Reshaping an antibody against a DUF4258 protein

The antibody in this study covers the amino-terminal part of a small DUF4258 domain-containing protein from the DPANN group. The surface comprises a basic tail, a short strand, two helices bearing both charged and hydrophobic side chains, and a loop from later in the chain.

Target: MRKRIKYSLHAEKRMIERGISEEQIKQILEGPDFVKSEGSKRRAEKAIDERKIRIVYIEEENYIKIVTVF

Starting antibody Fv: VH: EVHLVESGGGLVQPGRSLRLSCAASGFTISDNDMHWVRQAPGKGLEWVSDITKIFDAIGYADSVKGRFTVSRDNAKNSLYLQMNSLRGEDTAIYYCAKIGESPGPFGGRGMNVWGQGTTVTVSS VL: DIQMTQSPILLSASVGDRVTITCRASQSVDEFFNWYQQRTNGSPRLLIYAASNLQSGVPSRFSGSGSGTDFTLTINSLQPDDEADYYCQQILVGPWYTFGAGTRLEIK

The predicted pose of the binder on its target:
């Protein structure tokens, strides 16, 4: 099932500050190098263009909420 | 200049089908979350359907699920709504709208571009 | 299903007044919440996105506040052109992009 991605204001701010694109978020979600559950949240990371990008997200039935990016 | 123009509305009998089109200009439709929203005469706004730019997720309001199909033709830069088994309660102005490049942050974005709507009347 | 409850349904006010419209979501929608204006015979126009952010081209007398379940649209120094219907909307709990039933603002 394809899900909608919802970005918190904090995640959007971090993406703008760090030059991280929505396509890069998609790449991490589709094939992360590492995923760890932290309570109701998940942390995923992937090396993209020699840069390690990490996200914290909550996965719900119909959407994925990106909580922060670093 | 960014525009959305709906077309294909008209008067149809219950049980018939109608196909709405929404032509986008000034932006690439596949780069944006696209939506159909309707408004029955004298009533409020009702979300109908969407198709997203990321993962091409599709959603429908419960009132239209199984009868309506949203689609996108990127070559024609157009959004479509196929409406089957039309009922009287489908009578409304149908708007096309986009959520996409935000004048602000991504995650709280609203429907910032709307067409002028196309009217569908389902009556015997 | 999430319910969006606007109040009041009808509001009558004078030019120069400060008016408020409230909207309550039946479950938390965080900041994934918008306000729209629709003048007679017009298409909807985005006023406020992400609960409190003013859309480009919208006068600064409009403001939004709230998060989670309780949200408020405020119009300071009401102008004649503010006569319209106003809708709240949540965009978190998909696939529903649920609108409130609307508030009609009349200028007396």
């Amino acid at each position: 099932m394809r899900k909608r991605i919802k970005y918190s204001l904090h995640a959007e701010k971090r993406m703008i500050e760090r030059g991280i694109s929505e396509e890069q978020i998609k790449q991490i979600l589709e094939g992360p190098d590492f995923v760890k559950s932290e309570g109701s949240k998940r942390r995923a990371e992937k090396a993209i263009d020699e840069r390690k990008i990490r996200i914290v997200y909550i996965e719900e039935e119909n959407y994925i909420k990106i909580v922060t990016v670093f | 200049e960014v525009h959305l123009v709906e077309s294909g509305g008209g008067l149809v009998q219950p049980g018939r089908s109608l196909r709405l089109s929404c032509a986008a200009s000034g932006f690439t439709i596949s780069d944006n979350d696209m939506h159909w929203v309707r408004q029955a005469p004298g009533k409020g706004l009702e979300w109908v359907s969407d198709i997203t730019k990321i993962f091409d997720a599709i959603g429908y309001a419960d009132s239209v699920k199984g009868r309506f199909t949203v689609s996108r033709d990127n070559a024609k830069n157009s959004l479509y709504l196929q409406m089957n088994s039309l009922r009287g309660e489908d009578t409304a102005i149908y708007y096309c709208a986009k959520i996409g490049e935000s004048p602000g942050p991504f995650g709280g974005r609203g429907m910032n571009v709307w067409g002028q709507g196309t009217t569908v009347t389902v009556s015997s | 299903d999430i319910q969006m409850t606007q109040s009041p349904i009808l509001l009558s006010a004078s030019v120069g007044d400060r008016v408020t419209i409230t909207c309550r979501a039946s479950q938390s929608v965080d900041e994934f919440f918008n306000w729209y204006q629709q003048r007679t015979n017009g298409s909807p126009r985005l006023l406020i996105y992400a609960a409190s952010n003013l859309q480009s081209g919208v006068p600064s007398r409009f403001s939004g506040s709230g998060s989670g379940t309780d949200f408020t649209l405020t119009i300071n120094s009401l102008q004649p052109d503010d006569e319209a219907d106003y809708y709240c909307q949540q965009i978190l709990v998909g696939p529903w992009y649920t609108f409130g039933a609307g508030t009609r603002l009349e200028i007396k």

All structures and binding effects described here come from a prediction model, not from laboratory tests. Numbering runs sequentially along each chain, without an antibody numbering scheme. Antibody residues are labelled heavy or light, and each design is compared with the parent, the best design so far.

At the start, heavy CDR-H2 forms salt bridges from D50 to target R4 and from K53 to target E22, while heavy I54 and F55 lie against target K26. Heavy F106 in CDR-H3 rests between the target's strand and helices. The light chain runs along target K6 to L9 and reaches N62, Y63 and K65.

The first design, heavy F106->Y, scores about level with the parent. The phenylalanine lies against target Y7, E12, M15 and E22, whereas the tyrosine, with its added hydroxyl, holds no consistent contact. Light W96 settles against target R4 and N62 as other light contacts lapse, which may compensate. The change is not kept.

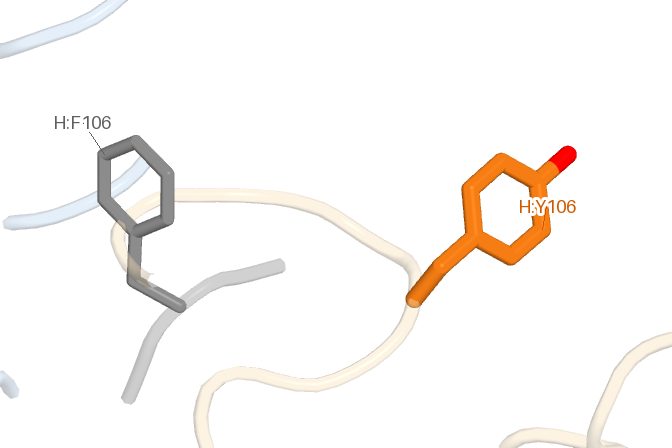
Heavy F106->Y, with the old binder laid onto the new pose and no target residue near enough to draw; close-ups show old side chains gray, new ones orange and target residues blue. The close-ups each come from a single predicted structure, whose polar contacts are dashed; the text counts only contacts that most of the models share.

Heavy T52->I with light D30->Y is far less likely to bind, by the model. In the parent, the threonine touches target R4 and the aspartate pairs with target K65. Both changes add bulk and one removes a charge, but the model cannot place this antibody with confidence, so the cause remains open.

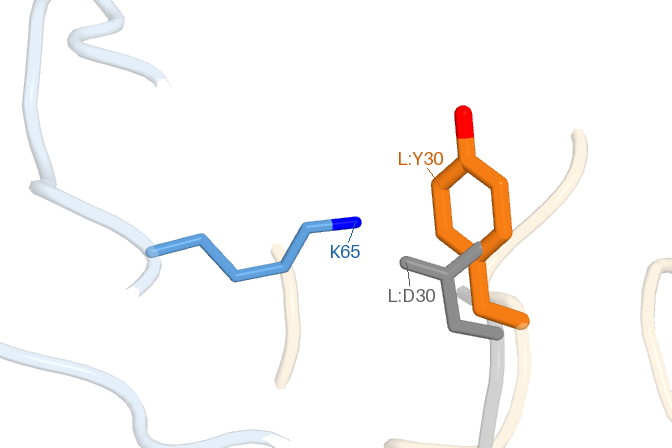
Light D30->Y near target K65, with the variant laid onto the parent's pose.

For heavy T52->R with heavy A57->S, predicted affinity is much lower. Heavy T52 sits against target R4, and A57 only grazes R2 and R4. An arginine beside this basic tail could be both crowded and repelled, though there is again no reliable pose to confirm it and the serine may contribute.

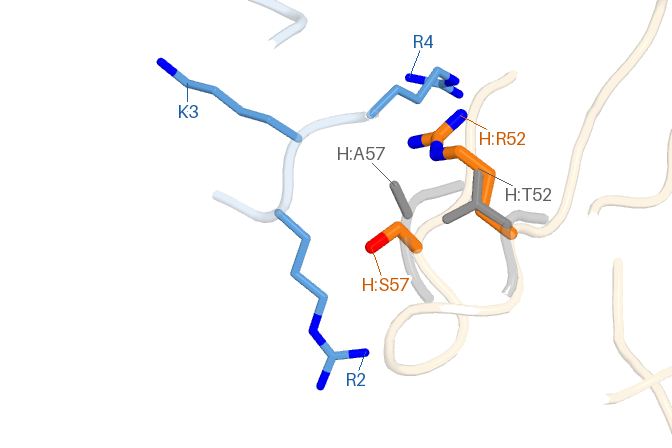
Heavy T52->R and A57->S near target R2, K3 and R4, with the variant laid onto the parent's pose.

Heavy F55->N is predicted to be harmless, though no improvement. The phenylalanine covers target I5, K26 and E30 and makes a backbone hydrogen bond to R2, while the small, polar asparagine finds no stable partner. The contacts do not explain why this loss costs so little. The parent stays as it is.

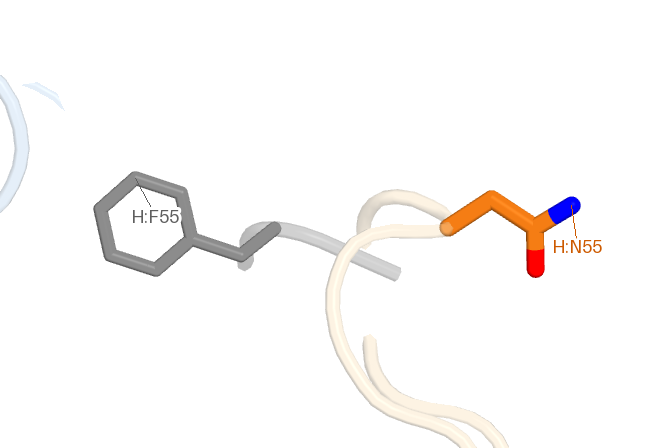
Heavy F55->N, with the old binder laid onto the new pose and no target residue within drawing range.

Light D30->S with light V93->L scores below the parent. The serine gives up the salt bridge and merely brushes target K65, and the leucine engages target Y63 no more than the valine does. Heavy T52 also loses contact with target R4. The missing charge is a plausible cause, but the changes are not tested separately.

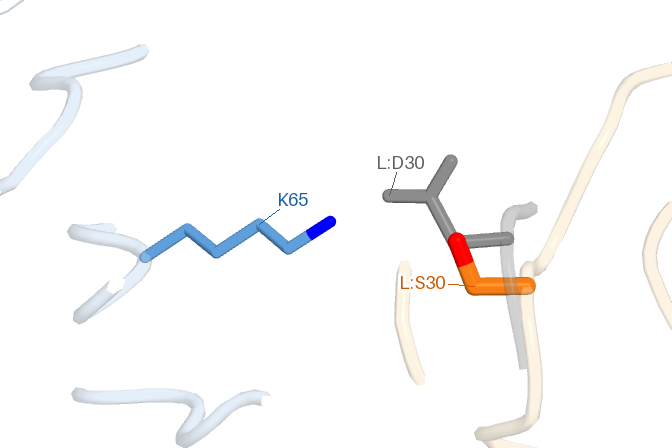
Light D30->S beside target K65.

Light Y97->S leaves predicted affinity essentially unchanged. The tyrosine, in CDR-L3, hydrogen-bonds to target R4 and K6 and leans on R4; the much shorter serine keeps none of this. Light W96 gains a contact with target N62 while light G94 loses its hydrogen bond there, so the loop may simply be adjusting. The tyrosine is retained.

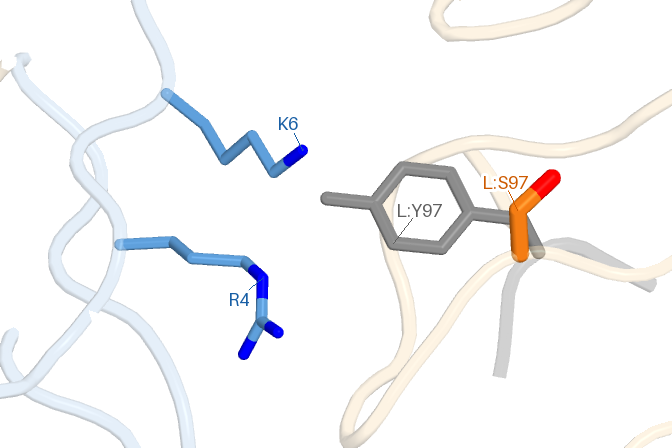
Light Y97->S with target R4 and K6.

Heavy P105->H with heavy G107->S is predicted to be helpful. These positions flank heavy F106. The proline has no lasting target contact, and the histidine just reaches E12; the glycine skims E12, and the serine skims Y7 and E22. The firmer gains lie in CDR-H2, where heavy I54 now meets target E22 and heavy F55 meets L29. Replacing proline and glycine may reshape CDR-H3 and seat the whole heavy chain better. The pair shares the credit, and this design becomes the parent.

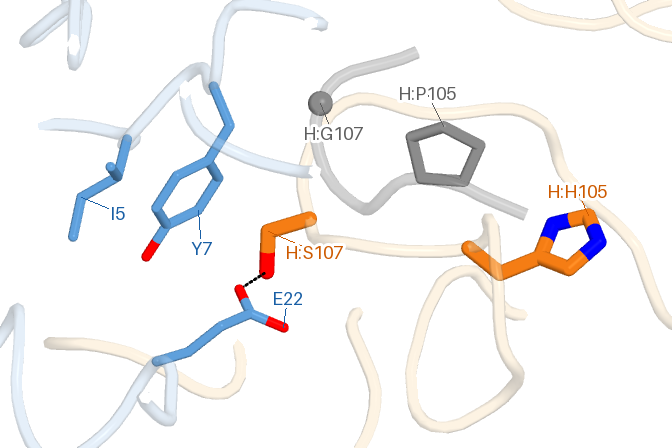
Heavy P105->H and G107->S near target I5, Y7 and E22, with the old binder laid onto the new pose.

With heavy G108->R, the antibody is more likely to bind, by the model. Where glycine offers no regular contact, arginine hydrogen-bonds to the backbone of target Y7, lies along L9 and forms a salt bridge with E12. Its long aliphatic stem and charged tip suit a site where a leucine adjoins a glutamate. It takes over the Y7 and E12 bonds from heavy R109, while heavy S107 gains contact with target K6 and a hydrogen bond to the Y7 backbone. The gain probably reflects this reorganized loop, and it comes despite loss of the salt bridge from light D30 to target K65. The arginine is carried forward.

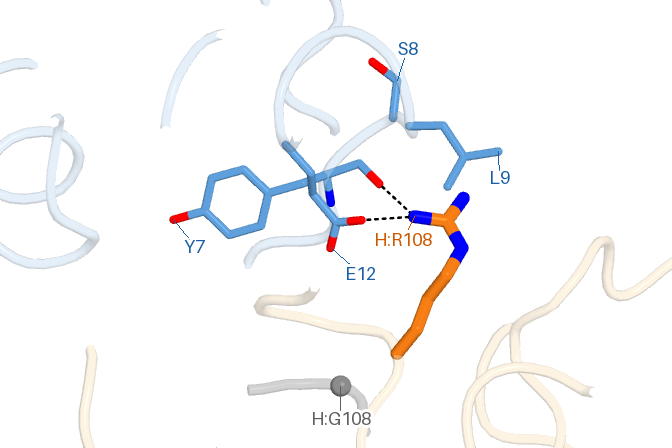
Heavy G108->R with target Y7, S8, L9 and E12, the old binder laid onto the new pose.

Predicted affinity is lower for heavy I54->V with heavy H105->F. Valine, one carbon shorter, still touches target I5 and K26 but no longer E22. Phenylalanine stays against target E12 but cannot make the hydrogen bond that the histidine forms in the current parent. Each change removes an interaction with a glutamate, and either could account for the decline.

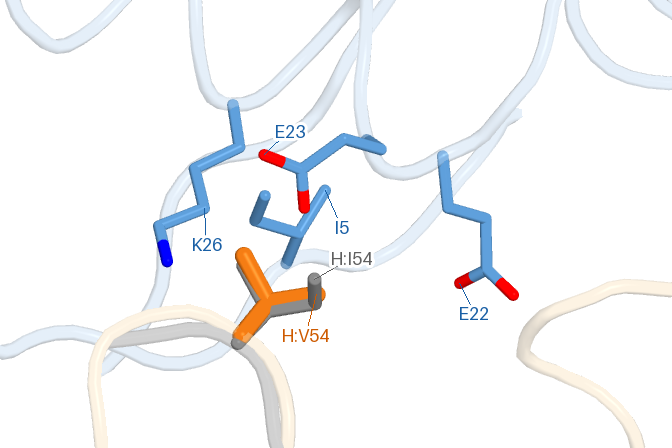
Heavy I54->V among target I5, E22, E23 and K26.

Heavy F106->H with light F32->D scores far below the parent. Heavy F106 spans target Y7, E12, M15, I16 and E22 and bonds to E12 through its backbone; the smaller, more polar histidine only grazes I16. Heavy H105 loses target E12 as well. The light aspartate trades ring contact with target K6 for a salt bridge to K65. The new ion pair seems a poor substitute for two aromatic surfaces, although their shares of the loss are unknown.

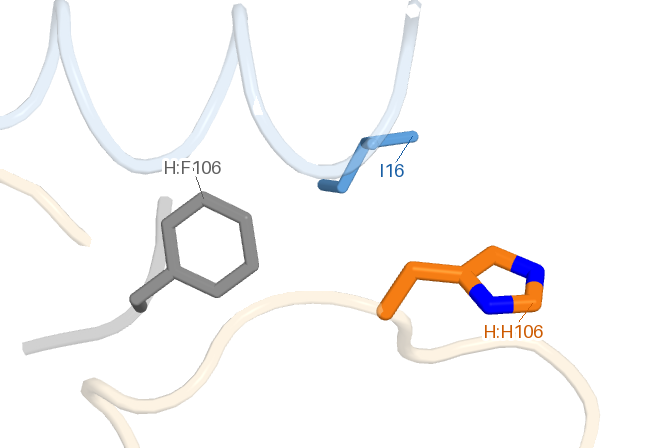
Heavy F106->H near target I16, with the old binder laid onto the new pose.

Heavy S107->I is predicted to be harmful. Isoleucine keeps the backbone hydrogen bond to target E12 and rests against that residue, but loses the serine's contact with K6 and its hydrogen bond to the Y7 backbone. The neighbors suffer too: heavy H105 leaves target E12, and heavy F106 leaves Y7. A larger side chain here appears to disturb the loop's fit against the strand.

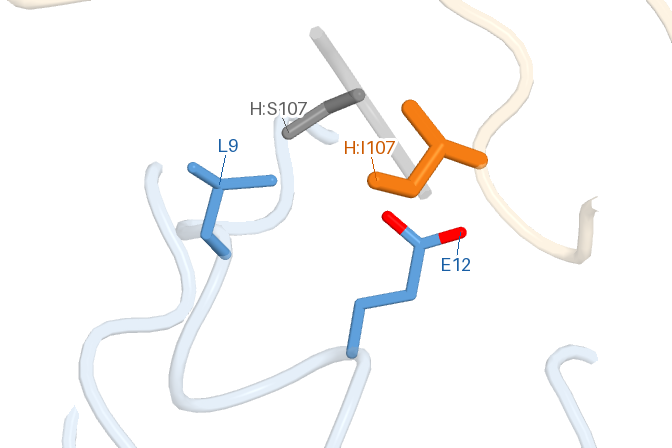
Heavy S107->I near target L9 and E12, with the old binder laid onto the new pose.

Heavy F55->Y makes the antibody less likely to bind, by the model. Tyrosine preserves most of the phenylalanine's contacts and adds packing against target R2, but loses L29. A hydroxyl may fit poorly beside that leucine. Since asparagine is tolerated in the earlier parent, which lacks the L29 contact, any preference for phenylalanine may depend on how the antibody is seated.

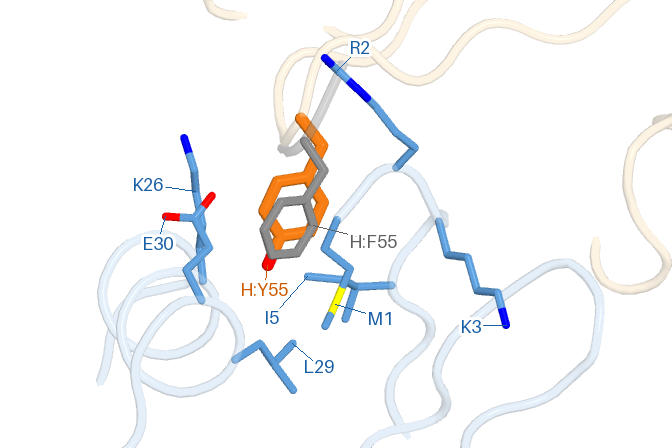
Heavy F55->Y among target M1, R2, K3, I5, K26, L29 and E30.

Heavy I54->Y with heavy F106->Y scores below the parent. At heavy position 54, the ring keeps target E22 and K26 but loses the hydrophobic contact with I5. At 106, tyrosine reproduces the phenylalanine's contacts. This, with the neutral result for heavy F106->Y alone, points toward position 54, although that earlier comparison uses a different parent.

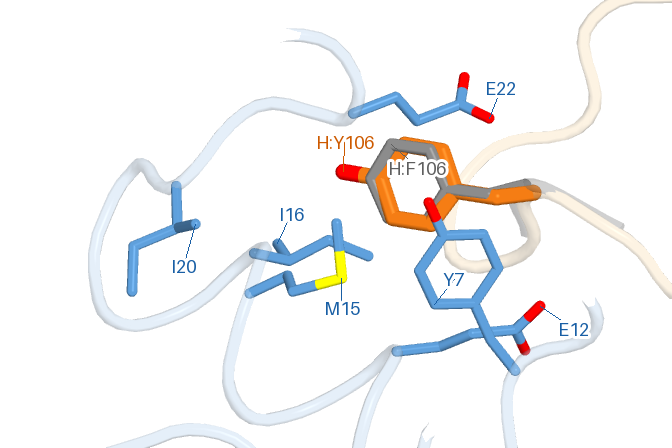
Heavy F106->Y among target Y7, E12, M15, I16, I20 and E22.

For heavy S107->V with heavy R108->N, predicted affinity is lower. Valine retains only the backbone hydrogen bond to target E12, and the short, neutral asparagine loses the arginine's hold on Y7, L9 and E12. Both bonds from these positions to the Y7 backbone are thus gone, and new light chain contacts with target Y7, L9 and K65 apparently fail to make up for them.

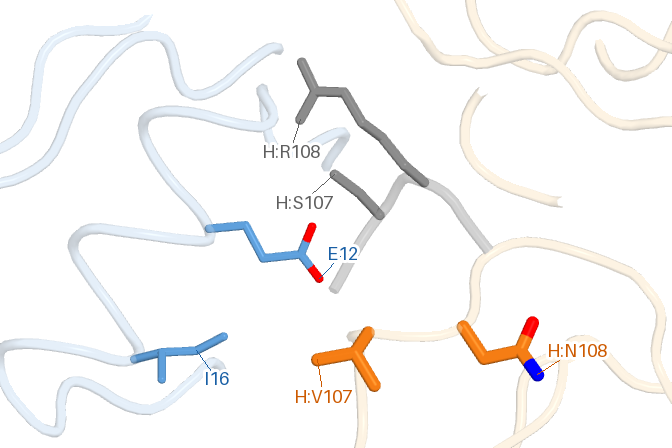
Heavy S107->V and R108->N near target E12 and I16, with the old binder laid onto the new pose.

Heavy A57->V with heavy G104->L scores above the parent. The alanine now touches target K3, and valine extends this to R2, K3 and R4, whose long aliphatic stems offer hydrophobic surface despite their charged ends. Leucine, like the glycine it replaces, only skirts target E12 and I16. Light Y97 gains a hydrogen bond to target R4 as light W96 withdraws from R4 and N62. The valine offers the more visible explanation, but the leucine could act through loop shape. Both pass into the new parent.

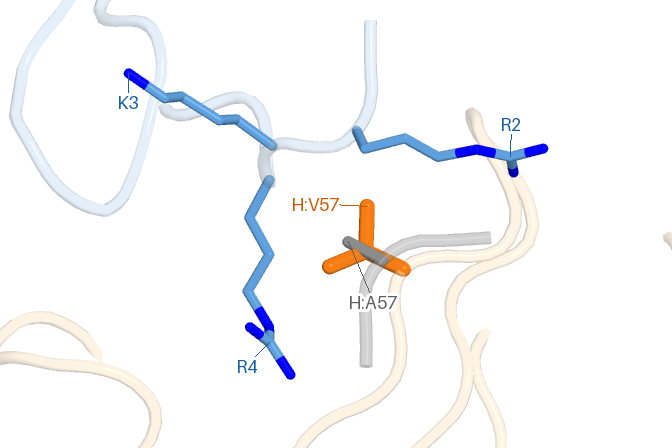
Heavy A57->V beside target R2, K3 and R4.

Heavy S107->K is predicted to be harmful. Lysine might seem a natural partner for target E12, yet it hardly touches it and loses the serine's contacts with K6 and Y7. The pose shifts: heavy R108 pairs with target E22, heavy H105 leaves E12 and heavy F106 leaves Y7. As with isoleucine, the position seems short of room.

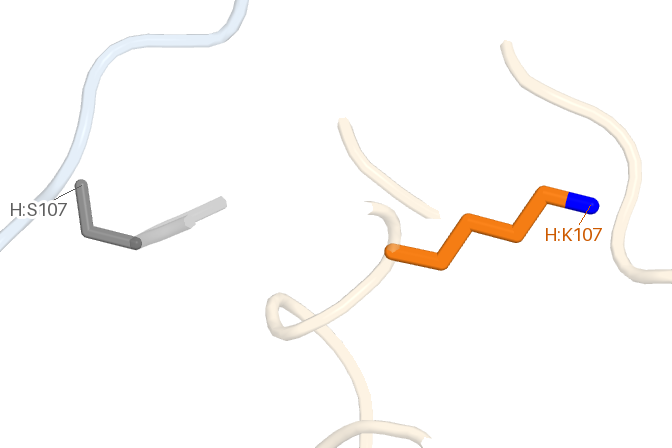
Heavy S107->K, with the old binder laid onto the new pose and no target residue close enough to show.

Heavy T52->V with heavy S107->T is less likely to bind, by the model. Heavy position 52 only brushes target R4, before and after. Threonine at 107 preserves the serine's hydrogen bonds and adds packing on target Y7, but heavy V57 loses target K3 and heavy R109 loses its salt bridge to E22. The local contacts do not explain the decline; the added methyl at 107 or the lost hydroxyl at 52 may unsettle nearby residues.

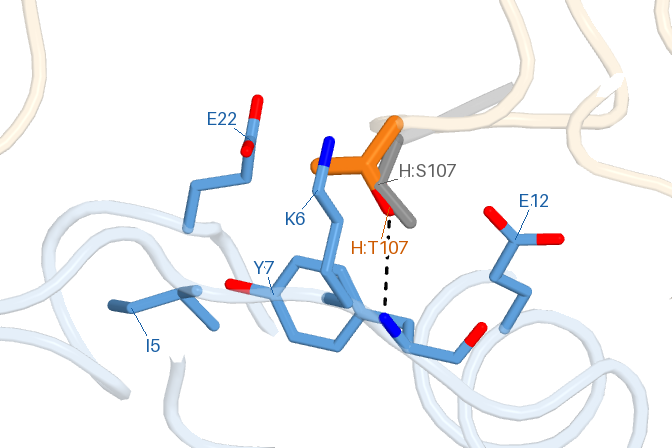
Heavy S107->T among target I5, K6, Y7, E12 and E22.

The best design overall therefore carries heavy A57->V, G104->L, P105->H, G107->S and G108->R, with the light chain unchanged. It scores far above the starting antibody, and the model is confident of its interface.

Final antibody Fv: VH: EVHLVESGGGLVQPGRSLRLSCAASGFTISDNDMHWVRQAPGKGLEWVSDITKIFDVIGYADSVKGRFTVSRDNAKNSLYLQMNSLRGEDTAIYYCAKIGESPLHFSRRGMNVWGQGTTVTVSS VL: DIQMTQSPILLSASVGDRVTITCRASQSVDEFFNWYQQRTNGSPRLLIYAASNLQSGVPSRFSGSGSGTDFTLTINSLQPDDEADYYCQQILVGPWYTFGAGTRLEIK

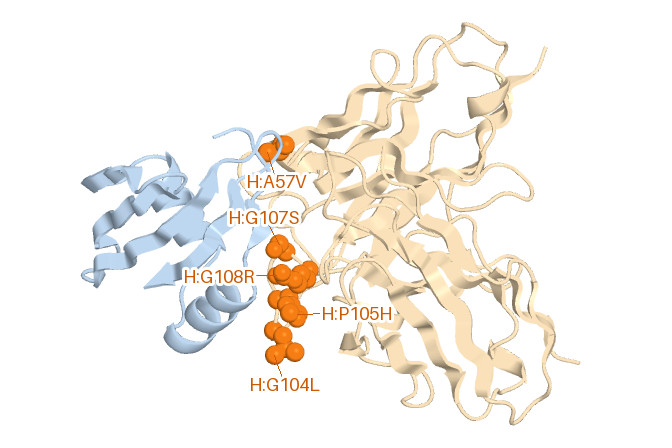
The whole final complex, with the target pale blue, the binder pale orange and side chains that differ from the start as orange spheres.

Against this target, the predictions favor a CDR-H3 that grips E12 and the exposed backbone of Y7. That means a hydrogen-bonding histidine at heavy 105, a phenylalanine or possibly tyrosine at 106 over target Y7, M15 and I16, a small serine at 107, and an arginine at 108 spanning target L9 and E12. In CDR-H2, they favor hydrophobic side chains: isoleucine at heavy 54 against target E22 and K26, phenylalanine at 55 reaching L29, and valine at 57 along the basic tail, a gain seen only together with leucine at 104. Complementary charges frame these contacts, with heavy D50 at target R4 and heavy K53 and R109 at E22, though these are never varied. Light F32, I91 and L92 cover target K6 and Y63, while light Y97 appears replaceable in the starting design.

The predictions argue against anything larger than serine at heavy 107 and against tyrosine at heavy 55. With less certainty, because the changes come in pairs, they also discourage replacing heavy T52, I54 or light D30, and exchanging the rings of heavy F106 and light F32 for histidine and aspartate.